# An antibody Fv against phosphoribosyl-AMP cyclohydrolase

The surface this antibody covers on phosphoribosyl-AMP cyclohydrolase runs from the end of a helix across adjoining strands and loops, mixing charged side chains, hydrophobic patches and exposed backbone. All structures and outcomes here are computed predictions, untested in the laboratory.

Target sequence: MVELDFEKLGGLIPVIAQDYKTNEVLMMAFMNSESWEMTAKTGYVHYWSRSRNCLWKKGESSGNIQEVKEIRVDCDSDCILIKINQIGDAACHTGYRSCFYKKVEGDKIIISGSKVFDPAEKYAGVNGDIK

Starting design: VH: EVQLQESGPSLVKPSQTLSLTCSVTGDSIDNLYWSWIRKFPGNKLEYMGYINTFGYIEYHPSLKSRISITRDTSKNQHYLQLSSVTTEDTATYYCANISEDYWGEGTLVTVSA VL: DIVLTQSPATLSVTPGDSVSLSCRASQSVGEYLHWYQQKSHESPRLLIKYTKFLESGIPSRFSGSGSGTDFTLSINSVETEDFGMYFCQQVFTEPPTFGGGTKLEIK

Modelled complex:
């Protein structure tokens, strides 16, 4: 039985989602004990939404489901690394493969990531034209 | 890479318990979900149930009163037991991890007096 | 339980024909539907996950569409290797369930 330390962060554990084929870090979010149990039971990644304080089945409305392929726990049992298959290729609602598409370069932030889809047609021109 | 092999008797008498073993081998044997599926002589597939690495189990409702799926993590084996069998349980039995498209070769089990 | 009804039960065609196989669910399964092929004396083979995502190594003549209760597997220009059984599977609710199958046979 896996024992996780939810107490250090007030009932939450940080979770890193990583592409199971490439090891690309796709996103980071949080689980509480409920979202952990649902993830382990179903094999679909469930996070805990801090903003609305509820269970969040990743991809339920967008179709960008995250299938669990492997789960690793850090040395203190207070952080989880989940290797996933990202259905639909985009982990981020902005259409990017990874949510970490903003690169810090000096004192500015530049867009540096693989765009999979354009969330809306009116944003396509902005994303495509702006460097 | 992951290989599955079913084993057990090919002939079982009515009212007895059918018992099968699924052996899992390969480079990536940390698959999370292991299922049993059967195919009847009329080419009809029935998902029987699963067990995962955390011990969660789900069974097809029609089988719930007579099915047991268990595992031995030290042997990388999963077991199917189906009690009180009838000739209607004659089928080819597969173990699988269907989300990963890993299937055993299947084993035909005939229930006959 | 979610019942999947596949039609037609048998489809007789000649190589080169294009065909569509239907899978209908008794209630909505969203896009949580997979398609399998099974040839004689072989284990099932996954063709398509989540309605439309083609598995690696599956020829592009295969495609899937639909949502909710109505799903279609299409084969553009059937080849001789494509004959066999085709099954849909819903993975929306546990345990997953399969359709009754469509047999694709040579005419």
């Amino acid at each position: 039985m896996v024992e996780l330390d939810f107490e250090k962060l007030g009932g939450l554990i940080p979770v890193i989602a990583q592409d199971y084929k490439t090891n690309e870090v796709l996103m980071m979010a949080f689980m509480n004990s409920e979202s952990w149990e649902m993830t382990a039971k179903t094999g679909y990644v469930h996070y805990w939404s801090r903003s609305r304080n509820c269970l969040w089945k990743k991809g339920e409305s967008s179709g960008n489901i995250q299938e669990v392929k492997e789960i690793r726990v850090d040395c203190d049992s207070d952080c989880i690394l989940i290797k996933i298959n990202q259905i639909g290729d985009a982990a981020c609602h902005t259409g990017y493969r990874s949510c970490f598409y903003k690169k810090v370069e000096g004192d500015k932030i530049i867009i540096s990531g693989s765009k999979v889809f354009d969330p809306a047609e009116k944003y396509a021109g902005v994303n495509g034209d702006i460097k | 890479e992951v290989q599955l092999q079913e084993s057990g008797p090919s002939l079982v008498k009515p009212s007895q318990t059918l018992s099968l073993t699924c052996s899992v081998t390969g480079d990536s044997i940390d698959n999370l979900y292991w299922s049993w599926i059967r195919k009847f002589p009329g080419n009809k597939l029935e998902y029987m149930g699963y067990i995962n690495t955390f011990g969660y189990i789900e069974y097809h409702p029609s089988l719930k009163s007579r099915i047991s799926i268990t595992r031995d993590t030290s042997k990388n084996q999963h077991y199917l037991q189906l009690s009180s069998v009838t000739t209607e349980d004659t089928a080819t039995y597969y173990c699988a991890n269907i989300s990963e498209d890993y299937w055993g070769e299947g084993t035909l089990v005939t229930v006959s007096a | 339980d979610i019942v999947l009804t596949q039609s037609p039960a048998t489809l007789s065609v000649t190589p080169g024909d294009s065909v569509s196989l239907s899978c209908r669910a008794s209630q909505s399964v969203g896009e949580y539907l997979h398609w399998y092929q099974q040839k004689s004396h072989e284990s099932p083979r996954l063709l398509i996950k989540y309605t439309k995502f083609l598995e690696s190594g599956i020829p592009s003549r295969f495609s899937g569409s639909g949502s909710g209760t109505d799903f279609t597997l299409s084969i553009n220009s059937v080849e001789t290797e494509d004959f066999g059984m085709y099954f849909c599977q819903q993975v929306f609710t546990e345990p997953p369930t399969f359709g009754g199958g469509t047999k694709l046979e040579i005419k």

Residues are numbered sequentially along each chain, not by an antibody numbering scheme. Each mutant is built on and compared with the template, meaning the best design so far.

## Aromatic residues of both chains

What does light-chain Y32V, in CDR-L1, do?

Result: Predicted affinity is much lower. The tyrosine rests against target I65, and with valine the antibody has no reliably modelled position on the target. A short, branched side chain probably cannot cover the surface that the ring does.

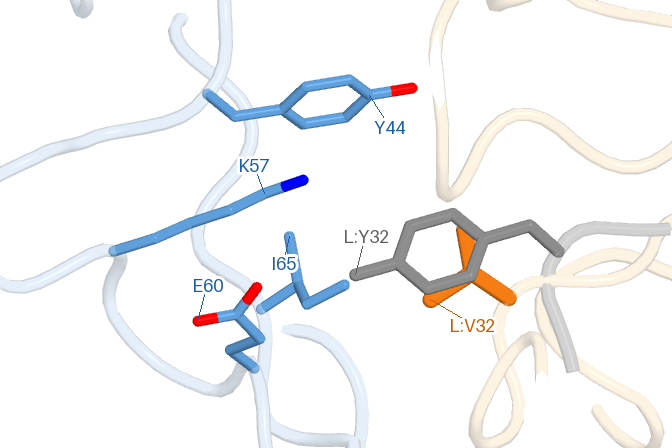
Light-chain Y32V near target Y44, K57, E60 and I65, with the old side chain gray, the new one orange and target residues blue. Each close-up shows one of several predicted models, with close polar atoms joined by dashes; the text follows the consensus of the predictions, so the two can differ.

How do heavy-chain Y33G, in CDR-H1, and light-chain Y50F, in CDR-L2, fare together?

Result: The mutant is expected to be a far weaker binder. In the template, heavy-chain Y33 lies along target K41, T42 and G43 and hydrogen-bonds to the backbone of A40, K41 and G43. Light-chain Y50 contacts target Y44, I65, E67 and I87 and hydrogen-bonds to E67. Glycine removes a whole side chain and phenylalanine a hydroxyl. The placement of the antibody becomes uncertain, and either loss could be responsible.

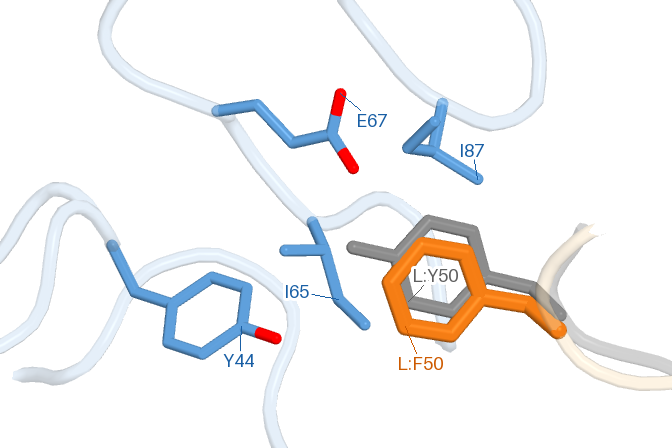
Light-chain Y50F, laid onto the earlier design's pose, with target Y44, I65, E67 and I87.

What happens with heavy-chain Y50W, in CDR-H2?

Result: Predicted affinity is about the same, and the template stays. Tyrosine hydrogen-bonds to the backbone of target K41, whereas tryptophan leans against that residue. The broader ring may make up for the lost bond.

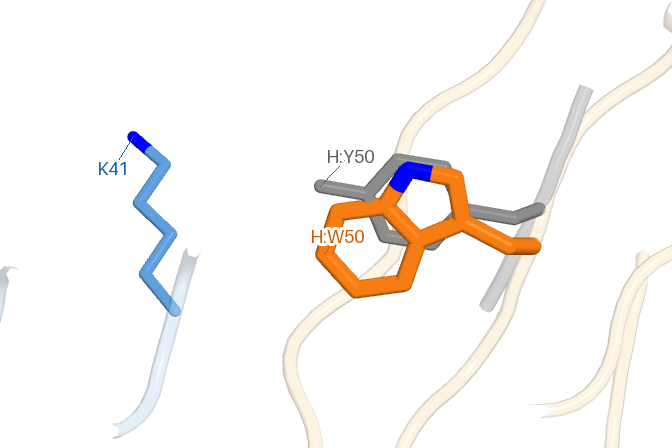
Heavy-chain Y50W beside target K41.

What is the effect of light-chain F53V, in CDR-L2?

Result: The mutation is predicted to impair binding. Phenylalanine covers target loop residues I87 and G88, while the valine mutant yields no dependable model of the complex. Valine is also hydrophobic, so reach and flatness seem to matter here.

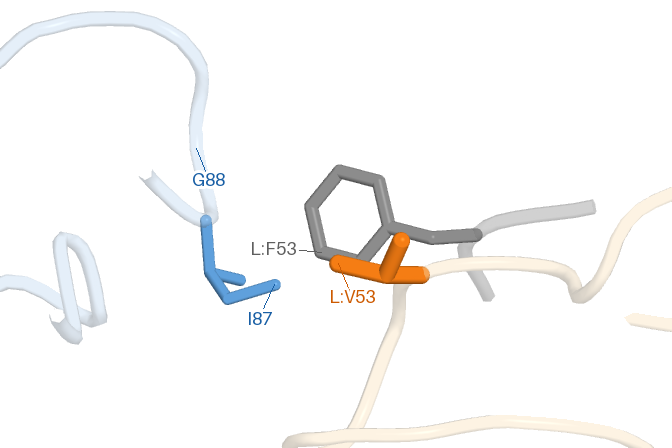
Light-chain F53V with target I87 and G88.

How does light-chain Y32E compare with the template?

Result: The predicted effect is strongly negative. The ring that meets target I65 gives way to a carboxylate, a poor partner for a hydrocarbon side chain, and again no trustworthy arrangement emerges. With valine also faring badly, the likely common cause is loss of the aromatic ring.

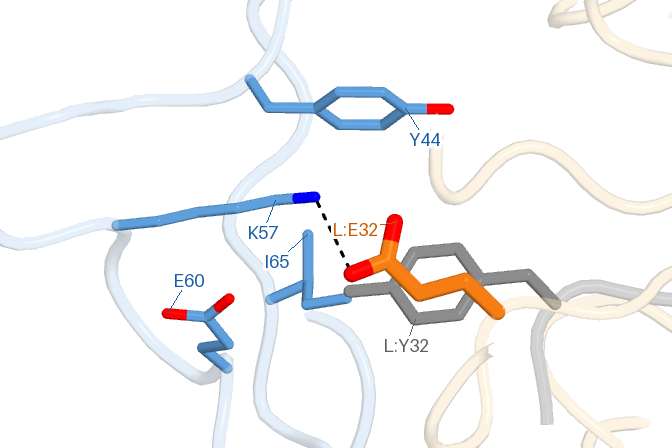
Light-chain Y32E among target Y44, K57, E60 and I65.

## CDR-L1 and the third loops

What comes of pairing light-chain E31A, in CDR-L1, with light-chain F92N, in CDR-L3?

Result: This mutant is expected to be a stronger binder and becomes the template. Neither original residue has a steady target contact. Now A31 forms a backbone-to-backbone hydrogen bond with target E60, and N92 grazes target K57 and E60. Light-chain Y32 also gains contact with target E60, and light-chain F53 with target G63.

Elsewhere, heavy-chain E100 loses its close fit against target K69, and light-chain K49 moves away from that like charge while light-chain K52 nears another, target K122. Removing a glutamate may ease the approach to the acidic E60, but neither mutation is tested alone.

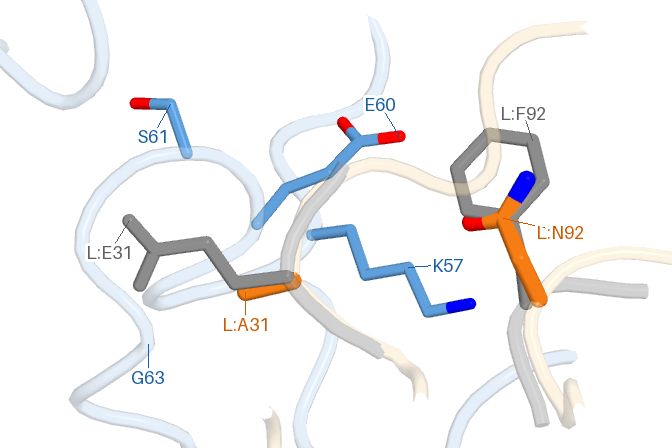
Light-chain E31A and F92N, with the old binder laid onto the new pose, near target K57, E60, S61 and G63.

What does heavy-chain S99N, in CDR-H3, change?

Result: It is predicted to improve binding and is carried forward. Serine only brushes target E67, whereas asparagine hydrogen-bonds to target Y44. The longer polar side chain plausibly reaches a partner that serine cannot. The gain comes even though light-chain A31 loses its backbone bond to target E60.

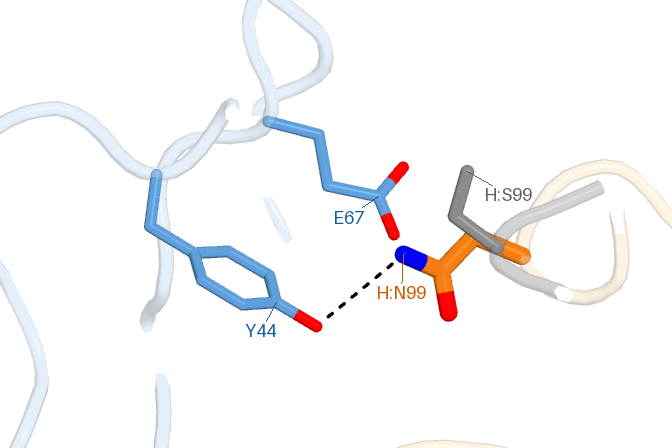
Heavy-chain S99N with target Y44 and E67.

## Around the target's helix end and loops

What follows from heavy-chain Y33L together with light-chain V91K, in CDR-L3?

Result: Predicted affinity is lower. Leucine keeps only a faint contact with target T42, giving up the tyrosine's fit along K41 to G43 and its bonds to the backbone of A40 and G43. Lysine, like valine, just skims target Y44. Heavy-chain E58 also loses its salt bridge to target K41. Leucine's inability to hydrogen-bond through its side chain is a plausible cause, though the new charge may contribute.

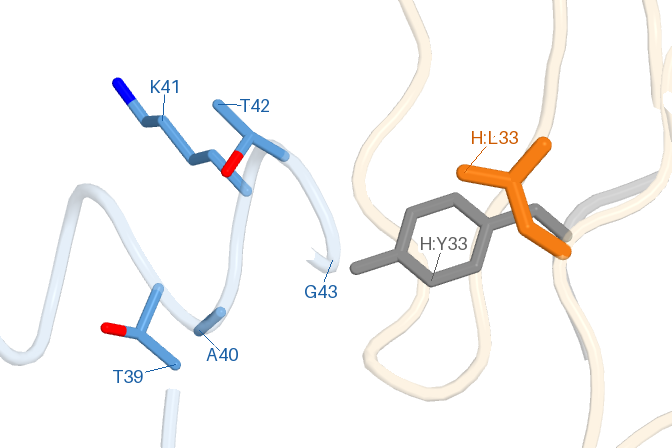
Heavy-chain Y33L beside target T39, A40, K41, T42 and G43.

How do heavy-chain F54M, in CDR-H2, and light-chain F53W perform as a pair?

Result: The predicted effect is negative. Methionine keeps target A40 and trades I71 for V2 and W36. Tryptophan still covers target I87 and G88 and now hydrogen-bonds to the backbone of G63. The salt bridge from heavy-chain E58 to target K41 disappears. The new contacts evidently do not offset what is lost, and the two mutations cannot be separated.

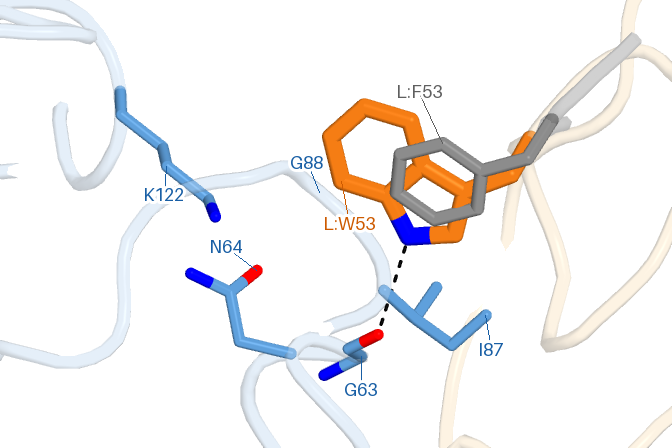
Light-chain F53W with target G63, N64, I87, G88 and K122.

What does light-chain V91T do?

Result: Predicted affinity is higher, making this the new template. Valine is at the edge of contact with target Y44, while threonine both sits against it and hydrogen-bonds to it. The two side chains are similar in shape, so the hydroxyl probably supplies a polar partner without crowding the site. Light-chain A31 regains its backbone bond to target E60, and light-chain Y50 reaches target G63.

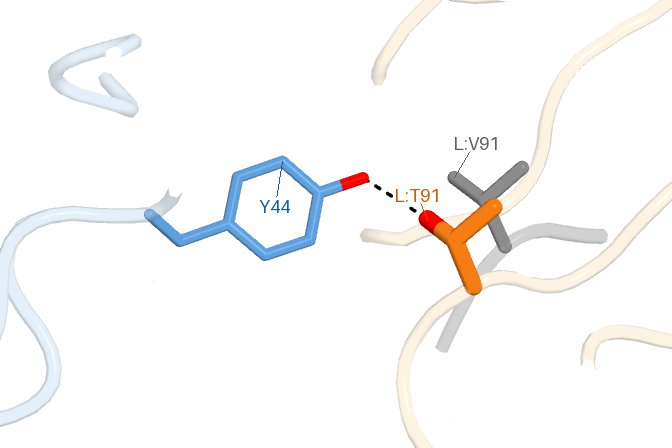
Light-chain V91T beside target Y44.

What is the outcome of heavy-chain D30R, in CDR-H1, combined with heavy-chain F54I?

Result: The pair is predicted to impair binding severely. Aspartate lightly touches target K69, while arginine, which shares the lysine's charge, finds no lasting partner. Isoleucine retains target A40 but not I71. Heavy-chain Y56 also loses target E37, and heavy-chain E58 its salt bridge to target K41. Charge repulsion, a poorer CDR-H2 fit or both could be at work.

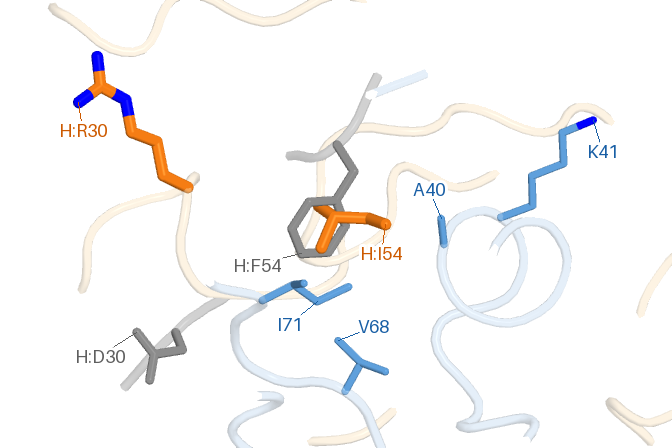
Heavy-chain F54I and D30R, with the old binder laid onto the new pose, near target A40, K41, V68 and I71.

What about heavy-chain L32I, in CDR-H1?

Result: The predicted effect is neutral, so leucine stays. It contacts target strand residues V68 and K69, and isoleucine contacts only V68. Either aliphatic shape appears adequate for this patch.

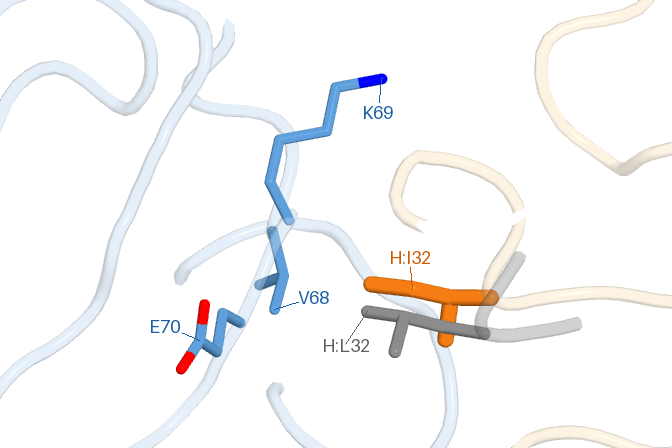
Heavy-chain L32I with target V68, K69 and E70.

How does light-chain F53A fare?

Result: The mutant is expected to be a weaker binder. Phenylalanine spans target G63, I87 and G88, but alanine keeps no steady contact, and light-chain Y50 loses G63 too. Glycines leave backbone exposed for a flat ring to lie against, which may explain why both alanine and valine fall short.

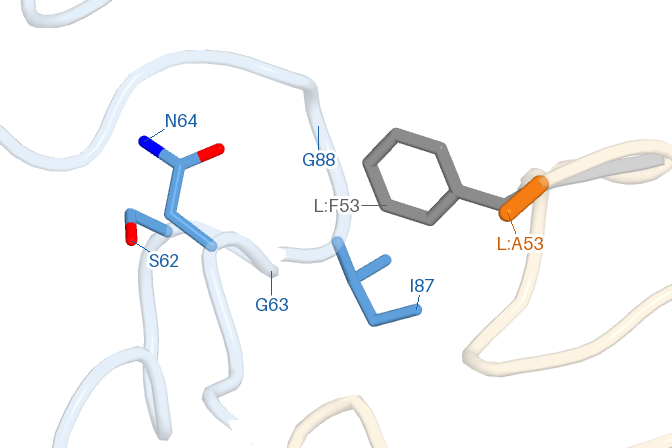
Light-chain F53A near target S62, G63, N64, I87 and G88.

## CDR-H1 and CDR-L3

What happens when heavy-chain D30Y joins light-chain P96K, in CDR-L3?

Result: The predicted effect is positive, and both mutations enter the template. Where aspartate only grazes target K69, tyrosine rests against it and target Y20. An aromatic ring suits both a lysine's hydrocarbon stem and another ring. Heavy-chain N52 loses its bond to the backbone of target K41. Neither proline nor lysine at light-chain 96 steadily contacts the target, so the tyrosine is the more visible explanation, but an indirect effect of P96K remains possible.

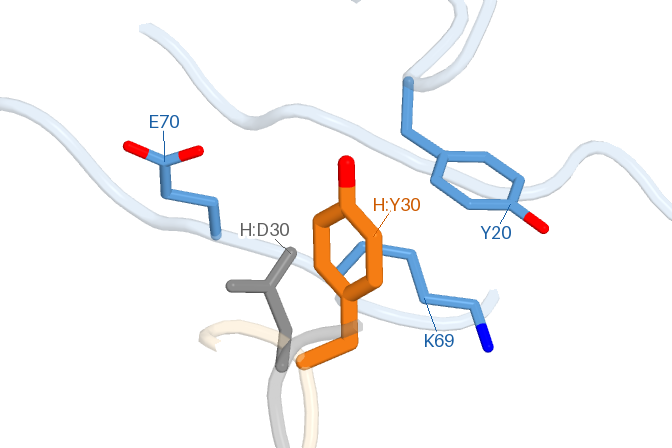
Heavy-chain D30Y with target Y20, K69 and E70.

What is the effect of light-chain N92Y?

Result: Predicted affinity is essentially unchanged, and asparagine is kept. In this template it hydrogen-bonds to target K57, whereas tyrosine lies against target E60 and hydrogen-bonds to it. One polar contact seems to substitute for the other.

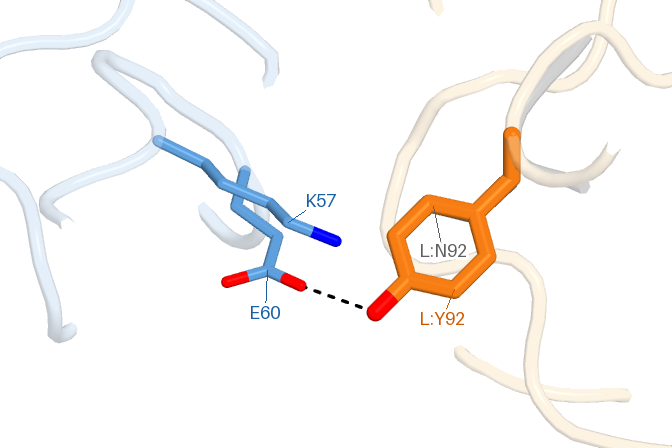
Light-chain N92Y between target K57 and E60.

## The whole interface

The best design carries heavy-chain D30Y and S99N and light-chain E31A, V91T, F92N and P96K. It is expected to be a much stronger binder than the starting design, and its interface is modelled with confidence.

Final design: VH: EVQLQESGPSLVKPSQTLSLTCSVTGDSIYNLYWSWIRKFPGNKLEYMGYINTFGYIEYHPSLKSRISITRDTSKNQHYLQLSSVTTEDTATYYCANINEDYWGEGTLVTVSA VL: DIVLTQSPATLSVTPGDSVSLSCRASQSVGAYLHWYQQKSHESPRLLIKYTKFLESGIPSRFSGSGSGTDFTLSINSVETEDFGMYFCQQTNTEPKTFGGGTKLEIK

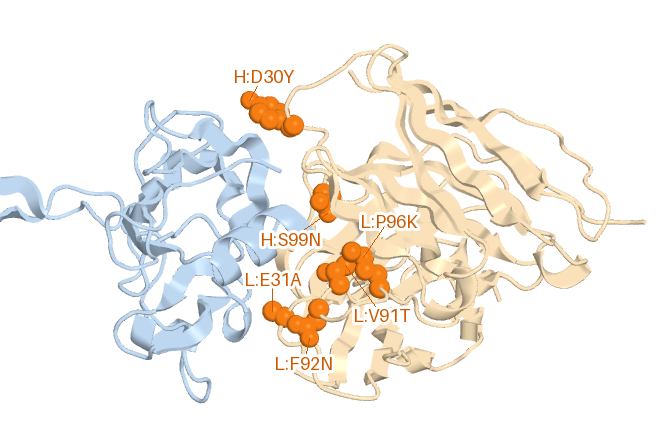
The final complex, with the target pale blue, the binder pale orange and side chains that differ from the start as orange spheres.

What does this target want from a binder?

The predictions favor aromatic residues across the light-chain side: Y32 over target I65, F53 over G63, I87 and G88, and Y50 beside Y44 and E67, though Y50 is changed only in a pair. Target Y44 favors modest polar partners. Light-chain T91 bonds to it, as does heavy-chain N99 when introduced, although that bond is not evident in the final model.

At the helix end, the favored design keeps heavy-chain Y33 bonded to exposed backbone and F54 against target A40 and I71. Beside target Y20 and K69 it has a tyrosine at heavy-chain 30. These preferences also rest on paired mutations. Salt bridges join heavy-chain E58 to target K41, heavy-chain E100 to target K69, and light-chain K49 to target E67.

There is predicted latitude for leucine or isoleucine at heavy-chain 32, tyrosine or tryptophan at heavy-chain 50, and asparagine or tyrosine at light-chain 92. The predictions argue against replacing the rings at light-chain 32 and 53 with smaller side chains and, less directly, against changes that disturb heavy-chain Y33, F54 or the salt bridge to target K41.